# A minibinder against a Eubacteriales nucleotidyltransferase domain-containing protein

The target is a nucleotidyltransferase domain-containing protein from Eubacteriales.

Target sequence: MMEDFISALKAFSENNSFIESVILVGSYARGTNQEDSDLDIVVITPNKAEMVANQDFVQNFGKVLSKQTEYYGACTSVRVWYENGPEVEFGIAEPSWIERPLDRGTYKVLSDGYQIILDKKHYFENLTPEPSPSCR

Starting binder sequence: GAEELRRKIRRLSRQIVRLKRQVRAAKARRRRSGGGESREALSRRIARLLAQILRLIRQKQQYLQQRFRLLAQAFGGETEEAQSLAFAQRLRDN

Here is the predicted structure of the unmutated complex.
């Protein structure tokens, strides 16, 4: 259930100091999601290399059937298929991913729509584009 | 070139959607199974389907990155920006 997943993700992130921000992106953030849409997450952390190397964190959200790591430079995606849940894509990025001025790729991700799950470092305050206020 | 890569990306996207529907159907059948060989066979089918999907996703990623590298070269862009644009396009395609 997506609401339960988001709550667990927020709680995990609150309890892990290396996680600085967590946002929802993609079709779920846009409200265009379908039954089989990926749940797309971006996690901002200065510890990207360690988090990519040790992916045990994904196990906190359900039984993992399969996963794959996909490299996009400043953002590394850990794609996870859960037994009893949606496909989740965890985009792991360092703070440089949202450094101003935003590169065109980051700008496109955010302008397509995003919702803040957690923002300990206030990276998304006064940022253009602005988040949707409906993320909870 | 870049247009040929776009066509390949679209074809992969459609194939991925079809396979994802098969995974969903197989997961539903597995939940209803009584156990034994039927449940185990469905688990093997799900694993095979996921392996196929993940291979296609990786191939799509390669084409997206190649396409944006070609576009960046045409306009003097950087490799890191091309990777960022590929990520953004994939999220939009989902």
């Amino acid at each position: 259930m997506m609401e339960d997943f988001i709550s667990a993700l927020k709680a995990f992130s609150e309890n892990n100091s290396f996680i600085e921000s967590v946002i929802l992106v993609g079709s779920y953030a846009r409200g265009t999601n379908q039954e089989d849409s990926d749940l797309d997450i971006v996690v901002i952390t200065p510890n990207k290399a360690e988090m990519v190397a040790n992916q045990d964190f994904v196990q906190n959200f359900g039984k993992v059937l399969s996963k794959q790591t996909e490299y996009y430079g400043a953002c590394t995606s850990v794609r996870v298929w859960y037994e009893n849940g949606p496909e989740v894509e965890f985009g792991i990025a360092e703070p440089s991913w949202i450094e101003r001025p935003l590169d065109r790729g980051t700008y496109k991700v955010l302008s397509d729509g995003y919702q803040i799950i957690l923002d300990k470092k206030h990276y998304f305050e006064n940022l253009t584009p602005e988040p949707s206020p409906s993320c909870r | 070139g870049a247009e040929e890569l776009r066509r390949k990306i679209r074809r992969l996207s459609r194939q991925i959607v079809r396979l994802k529907r098969q995974v969903r159907a197989a997961k539903a059948r597995r939940r209803r199974s009584g156990g034994g060989e039927s449940r185990e066979a469905l688990s093997r089918r799900i694993a095979r389907l996921l392996a196929q999907i993940l291979r296609l996703i990786r191939q799509k990623q390669q084409y997206l990155q190649q396409r944006f590298r070609l576009l960046a070269q045409a306009f003097g862009g950087e490799t890191e920006e091309a990777q960022s644009l590929a990520f953004a396009q994939r999220l939009r395609d989902n």

Every structure and effect described here comes from computational prediction, with nothing measured in a laboratory.

## Helix 3 and the middle of helix 2

Ala88Leu, in binder helix 3, is predicted to be strongly deleterious. The parent's alanine rests against target Gly105, whereas the leucine variant cannot be placed on the target with confidence. A glycine lets a neighbouring helix approach closely, so a larger side chain may not fit, but there are no reliable contacts to confirm this.

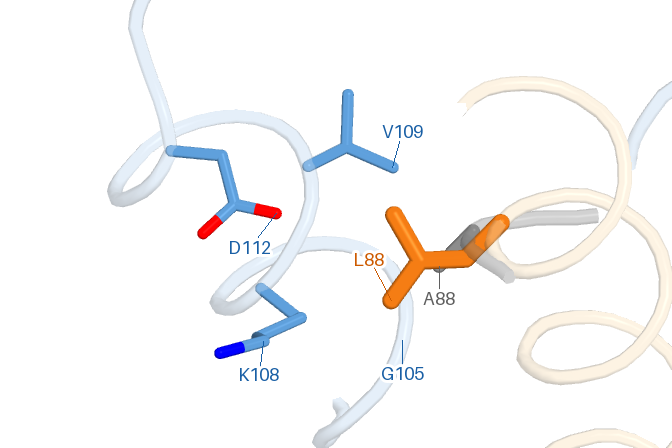
Ala88Leu near target Gly105, Lys108, Val109 and Asp112, with the old side chain gray, the new one orange and target residues blue. Throughout, dashed lines are the polar contacts of just the one model drawn; the discussion ignores those that don't recur across predictions.

Arg58Asn/Ala88Lys/Leu91Asp gives lower predicted affinity than the starting design. In binder helix 2, Asn58 hydrogen-bonds to target Gln68, which the arginine lay against. Binder position 88 trades target Gly105 for Val109, and Asp91 loses the leucine's contacts with target Val25, Asp40 and Val109. A carboxylate seems ill suited to two valines and another acid, though the three changes cannot be separated.

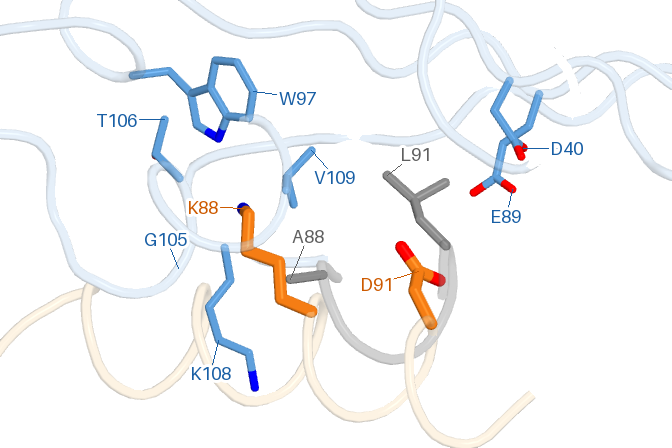
Leu91Asp and Ala88Lys, with target residues including Asp40, Gly105 and Val109.

Arg58Lys is predicted to be neutral. The lysine preserves the contact with target Gln68 and adds a hydrogen bond to the backbone of target Thr69, to no evident advantage. The starting design remains the parent.

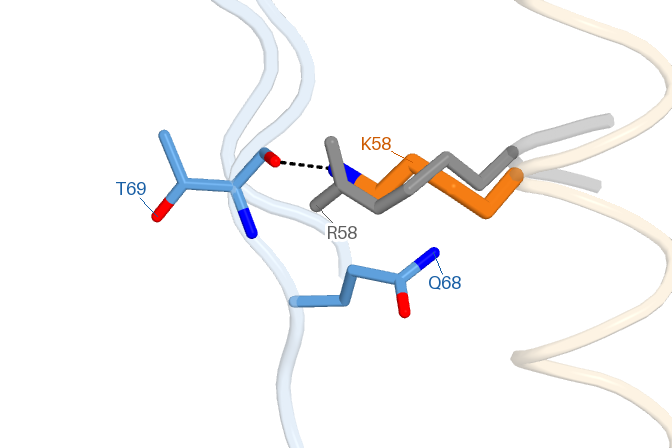
Arg58Lys beside target Gln68 and Thr69.

Ala86Val, in helix 3, is predicted to be beneficial and becomes the parent. Both side chains touch target Tyr72, but valine plausibly covers the ring with more nonpolar surface. Elsewhere, binder Gln83 gains contact with target Gly73, and the backbone of binder Leu91 hydrogen-bonds to target Arg30, while binder Gln65 loses its bond to the target Tyr71 backbone.

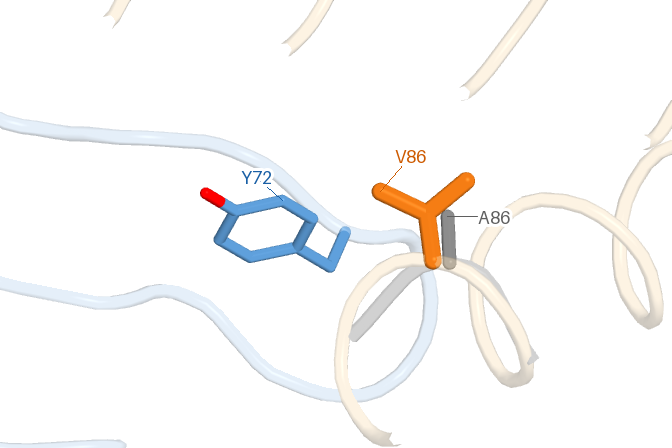
Ala86Val beside target Tyr72.

## The C-terminal region and its neighbours

Arg58Gln/Leu85Val/Arg92Gly is predicted to be very damaging. Binder Gln58 only grazes target Gln68, and the shorter Val85 keeps target Arg104 but no longer reaches Lys108. Binder Gly92 gives up the salt bridge to target Asp112 and may also loosen the end of the helix. Each change thins the interface, so none can take the blame alone.

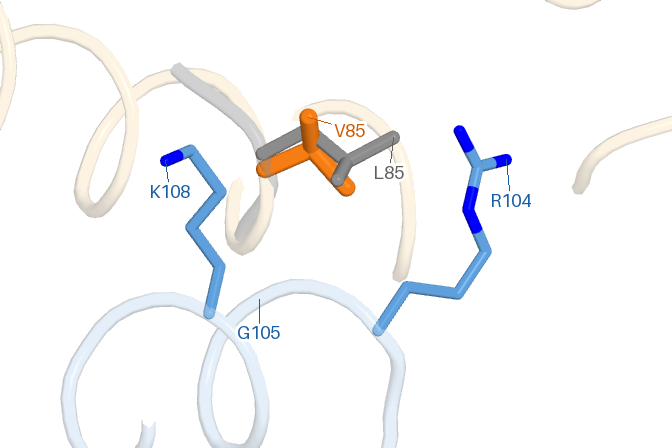
Leu85Val with target Arg104, Gly105 and Lys108.

At the binder's C-terminus, Asn94Asp is predicted to be tolerated, but is not carried forward. The asparagine makes only glancing contacts, whereas the aspartate lies against target Asp38, with its charge close to both that residue and target Asp40. Added contact and repulsion may offset each other, or this terminal position may matter little.

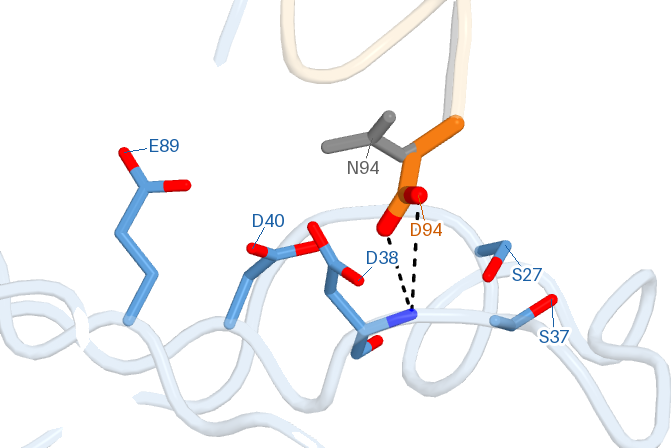
Asn94Asp among target Ser27, Ser37, Asp38, Asp40 and Glu89.

## The target's strands and the helix beside them

With Leu50Phe/Gln65His/Ala88Ser, predicted affinity is lower. In binder helix 2, Phe50 extends the leucine's contact with target Trp81 to Leu65 and Ser66, while binder His65 loses a faint contact with target Tyr71. Binder Ser88 stays on target Gly105 but leaves Lys108. The contacts do not single out a cause.

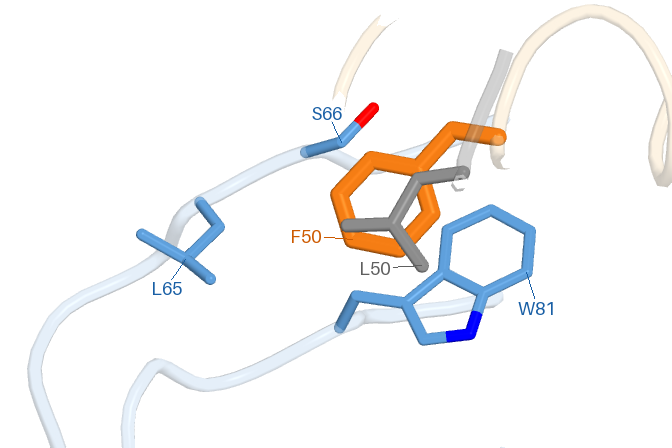
Leu50Phe with target Leu65, Ser66 and Trp81.

Glu37Arg/Arg58Glu/Phe87Arg is predicted to be harmful. Binder position 37 has no lasting contact with either side chain, and Glu58 only brushes target Gln68. Binder Arg87 retains target Tyr72 and Cys75 and forms a salt bridge with target Glu89, but loses the phenylalanine's contact with target Val109. Binder Val86 also leaves target Tyr72. An ion pair may be poor compensation for an aromatic ring in this largely nonpolar site.

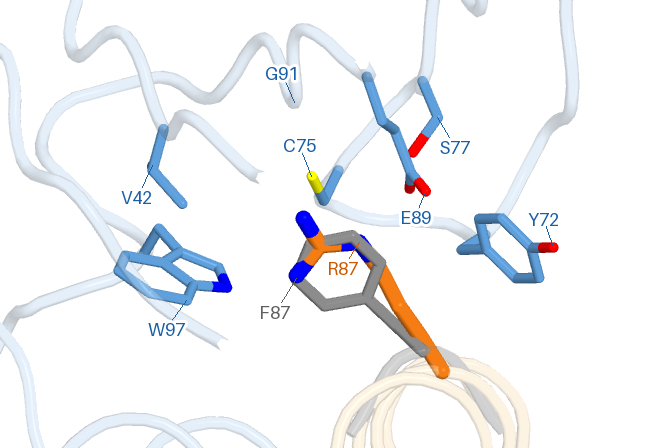
Phe87Arg among target residues including Val42, Tyr72, Cys75, Glu89 and Trp97.

Glu40Ala/Phe87Arg/Ala88Tyr has much lower predicted affinity. Binder position 40 stays out of steady contact, and Arg87 again misses target Val109. Binder Tyr88 leaves target Gly105 to lie across Lys108, Val109 and Asp112, hydrogen-bonding to the aspartate. The salt bridge from binder Glu81 to target Arg104 disappears, suggesting that the changes together disturb the seating of helix 3.

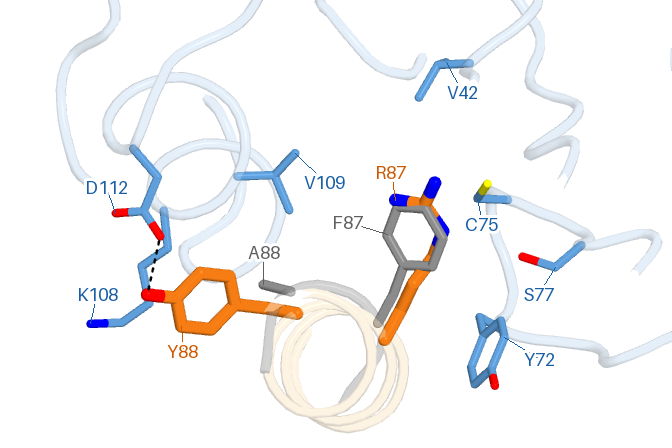
Phe87Arg and Ala88Tyr, with target residues including Tyr72, Cys75, Lys108, Val109 and Asp112.

On its own, Leu50Phe is predicted to be deleterious. The ring again adds target Leu65 and Ser66 to Trp81, but binder Arg58 loses target Gln68, binder Gln83 stops pressing against target Gly73, and binder Glu81 loses its salt bridge. Extra bulk here appears to come at the expense of fit elsewhere.

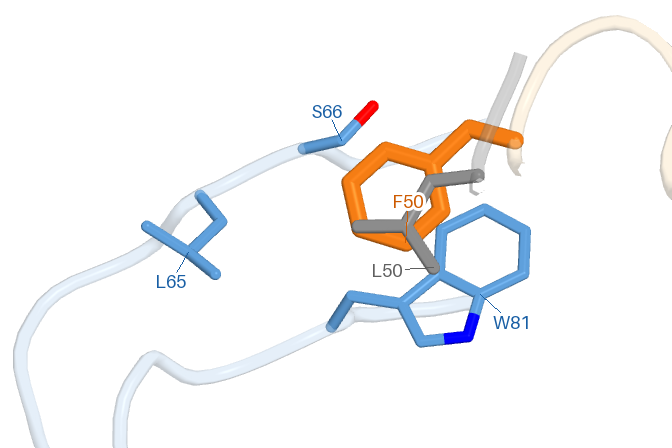
Leu50Phe beside target Leu65, Ser66 and Trp81.

For Gln83Leu, in helix 3, predicted affinity is lower. The glutamine touches target Tyr72 and Gly73 and hydrogen-bonds to the glycine's backbone, whereas leucine keeps only the tyrosine. In this parent, the missing amide is a likely cause.

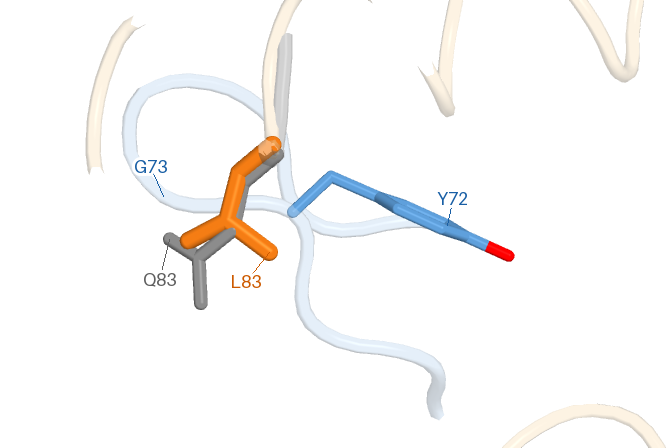
Gln83Leu beside target Tyr72 and Gly73.

Arg92Met is predicted to be damaging. Methionine lies against target Lys108 and Asp112, relieving the like-charge approach to the former but forfeiting the salt bridge to the latter. The backbone bonds from binder positions 91 and 92 to target Arg30 also go. These polar links seem to outweigh the nearby repulsion.

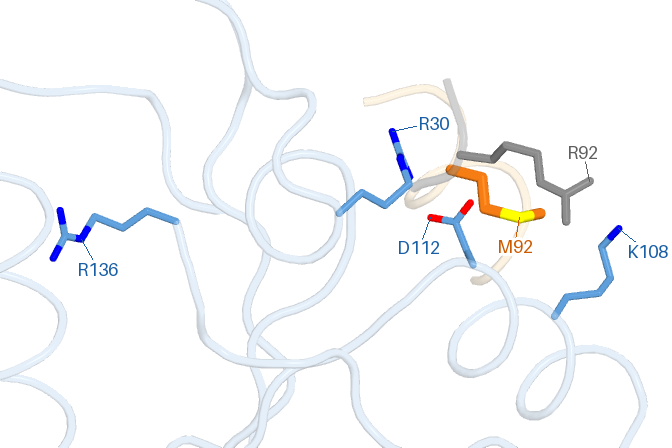
Arg92Met with target Arg30, Lys108, Asp112 and Arg136.

Ala88Leu, now made in the Val86 parent, is predicted to be harmful. Leucine keeps target Lys108 but exchanges Gly105 for Val109. Binder Ser84 loses its hydrogen bond to target Asp103, and binder Leu85 leaves target Arg104, as might happen if the larger side chain wedged the helices apart. The parent still carries only Ala86Val.

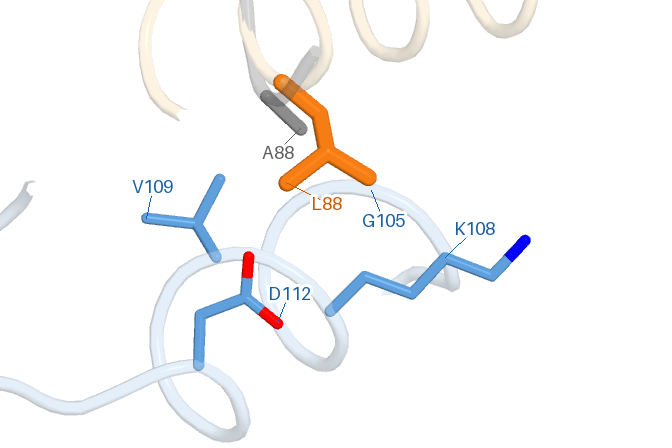
Ala88Leu among target Gly105, Lys108, Val109 and Asp112.

## Around target Tyr72 and the acidic loops

Phe68His/Leu70Val/Gln83Asn is predicted to be highly advantageous and becomes the parent. In binder helix 2, His68 reaches target Tyr72, where phenylalanine had no stable partner, while position 70 remains out of contact. Binder Asn83 still touches target Tyr72 and Gly73, without the glutamine's hydrogen bond.

The binder also shifts on the target. In helix 1, Arg10 and Arg14 now meet target Asp36, the former through a salt bridge, while binder Lys20 and Arg24 lose their respective contacts with target Glu87 and Glu35. The gain may come from this new seating, and no single change can be credited.

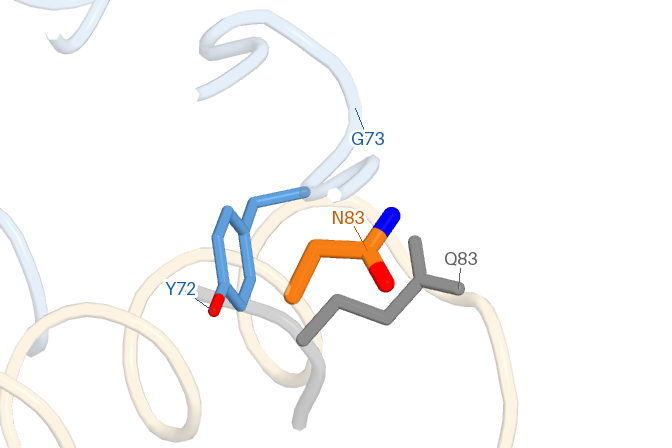
Gln83Asn beside target Tyr72 and Gly73.

Val17His/Ile57His/Asn83Ile is predicted to be severely deleterious. In binder helix 1, His17 hydrogen-bonds to target Asp36 but loses the valine's contact with target Glu35. Binder position 57 keeps target Trp81 while trading Leu65 and Ser66 for Arg79, and binder Ile83 loses target Gly73. The binder moves again, and its Arg10 and Arg14 leave target Asp36, which may account for part of the loss.

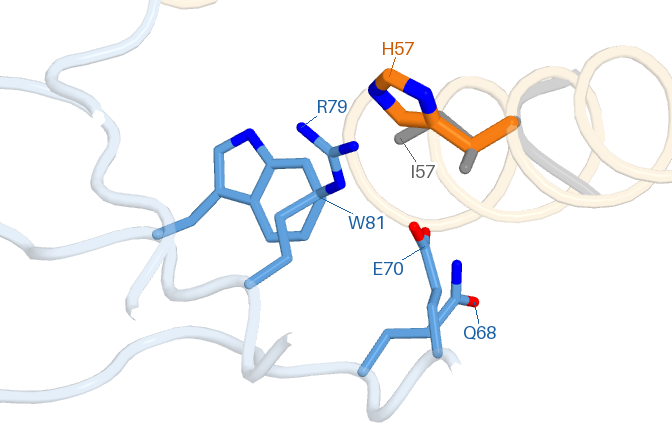
Ile57His with target Gln68, Glu70, Arg79 and Trp81, the parent overlaid on the new pose.

His68Trp gives far lower predicted affinity. Tryptophan loses the histidine's contact with target Tyr72 and finds no steady replacement. The binder shifts, its Lys20 regaining a salt bridge to target Asp38 while its Arg10 and Arg14 release target Asp36. This isolated change suggests that position 68 helps set the whole pose, perhaps because a large ring fits poorly there.

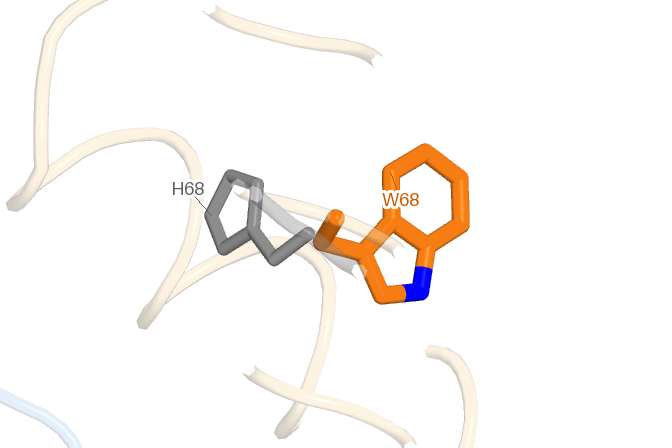
His68Trp, with the parent overlaid on the new pose and no target residue near enough to draw.

Lys27Met, in helix 1, is predicted to be harmless. The lysine's salt bridge to target Glu83 becomes a faint touch, and binder Leu50 also leaves that glutamate. The ion pair appears dispensable, as solvent-exposed ones often are. The parent is retained.

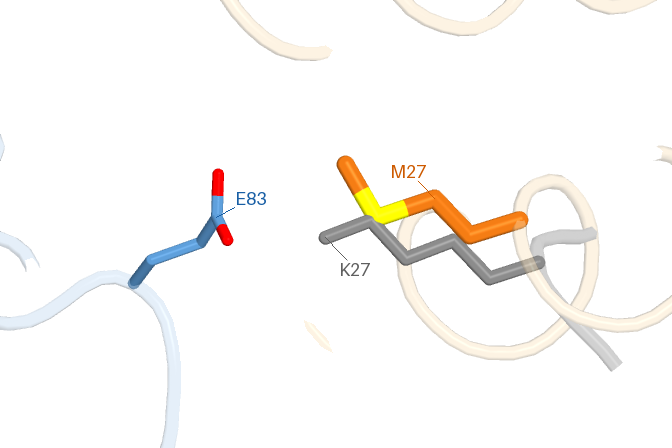
Lys27Met beside target Glu83.

Leu64Phe/His68Lys/Asn83Leu leaves predicted affinity about the same and is not kept. Binder Phe64 meets target Arg79 and Trp81, as the leucine does. Binder Lys68 holds target Tyr72 and adds a hydrogen bond to the target Tyr71 backbone, so histidine is not unique in reaching this site. Binder Leu83 loses target Gly73. Either that contact matters less in this parent or the other changes compensate.

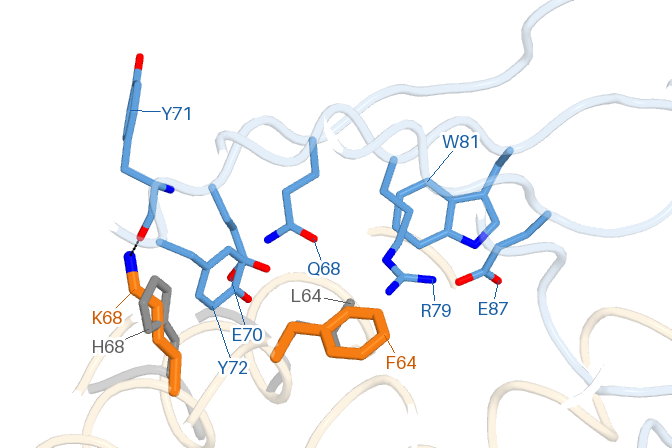
Leu64Phe and His68Lys, with target residues including Tyr71, Tyr72, Arg79 and Trp81.

Leu54Asn/Leu85Phe/Arg90Lys is predicted to be very harmful. Binder Asn54 replaces a nonpolar contact at target Leu65 with hydrogen bonds to target Ser66, Gln68 and Trp81. Binder Phe85 keeps target Lys108 but loses Arg104. Binder Lys90 still touches target Tyr72, but lacks the arginine's hydrogen bond to it and pairs with target Glu89 instead of Glu70. The pose shifts, parting binder Arg10 and Arg14 from target Asp36, and the new polar contacts apparently cannot make up for the losses.

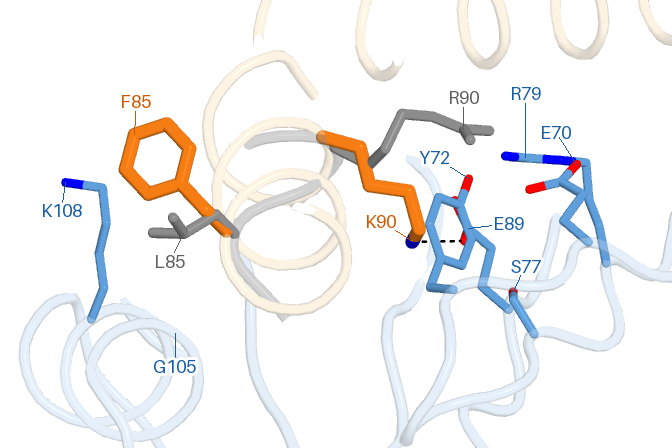
Arg90Lys and Leu85Phe, with target residues including Glu70, Tyr72, Glu89 and Lys108.

## The whole interface

The best design carries Phe68His/Leu70Val/Gln83Asn/Ala86Val. Its interface is modelled with confidence, and its predicted affinity is much higher than that of the starting binder.

Final binder sequence: GAEELRRKIRRLSRQIVRLKRQVRAAKARRRRSGGGESREALSRRIARLLAQILRLIRQKQQYLQQRHRVLAQAFGGETEEANSLVFAQRLRDN

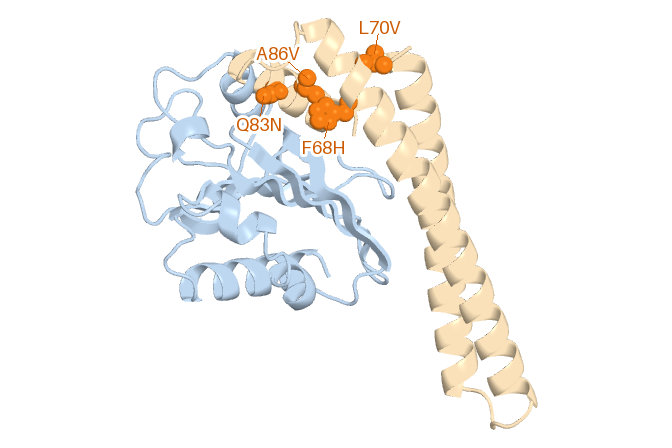
The final complex, with the target pale blue, the binder pale orange and the side chains that differ from the start as orange spheres.

The predictions favor a closely fitted nonpolar face on binder helix 3: valine at 86 against target Tyr72, phenylalanine at 87 among target Val42, Tyr72, Cys75, Trp97 and Val109, and a small alanine at 88 opposite target Gly105. Binder Leu85 and Leu91 extend this face, while Arg90 and Arg92 pair with target Glu70 and Asp112. The evidence for binder positions 85, 87, 90 and 91 comes only from combined changes.

On helix 2, they favor leucine at 50, aliphatic residues at 54 and 57 near target Leu65, and a nonpolar residue at 64 over target Trp81. Binder position 68 appears to need a side chain that can settle on target Tyr72, as histidine and lysine do. An amide suits binder position 83, although leucine is tolerated in one combination. On helix 1, the favored pose brings Arg10 and Arg14 to target Asp36.

The predictions argue against bulk at binder position 88, phenylalanine at 50, tryptophan at 68, loss of the arginine at 92 and, less certainly, charge at 87 or 91. A new local contact is not expected to help if it unsettles the rest of the interface.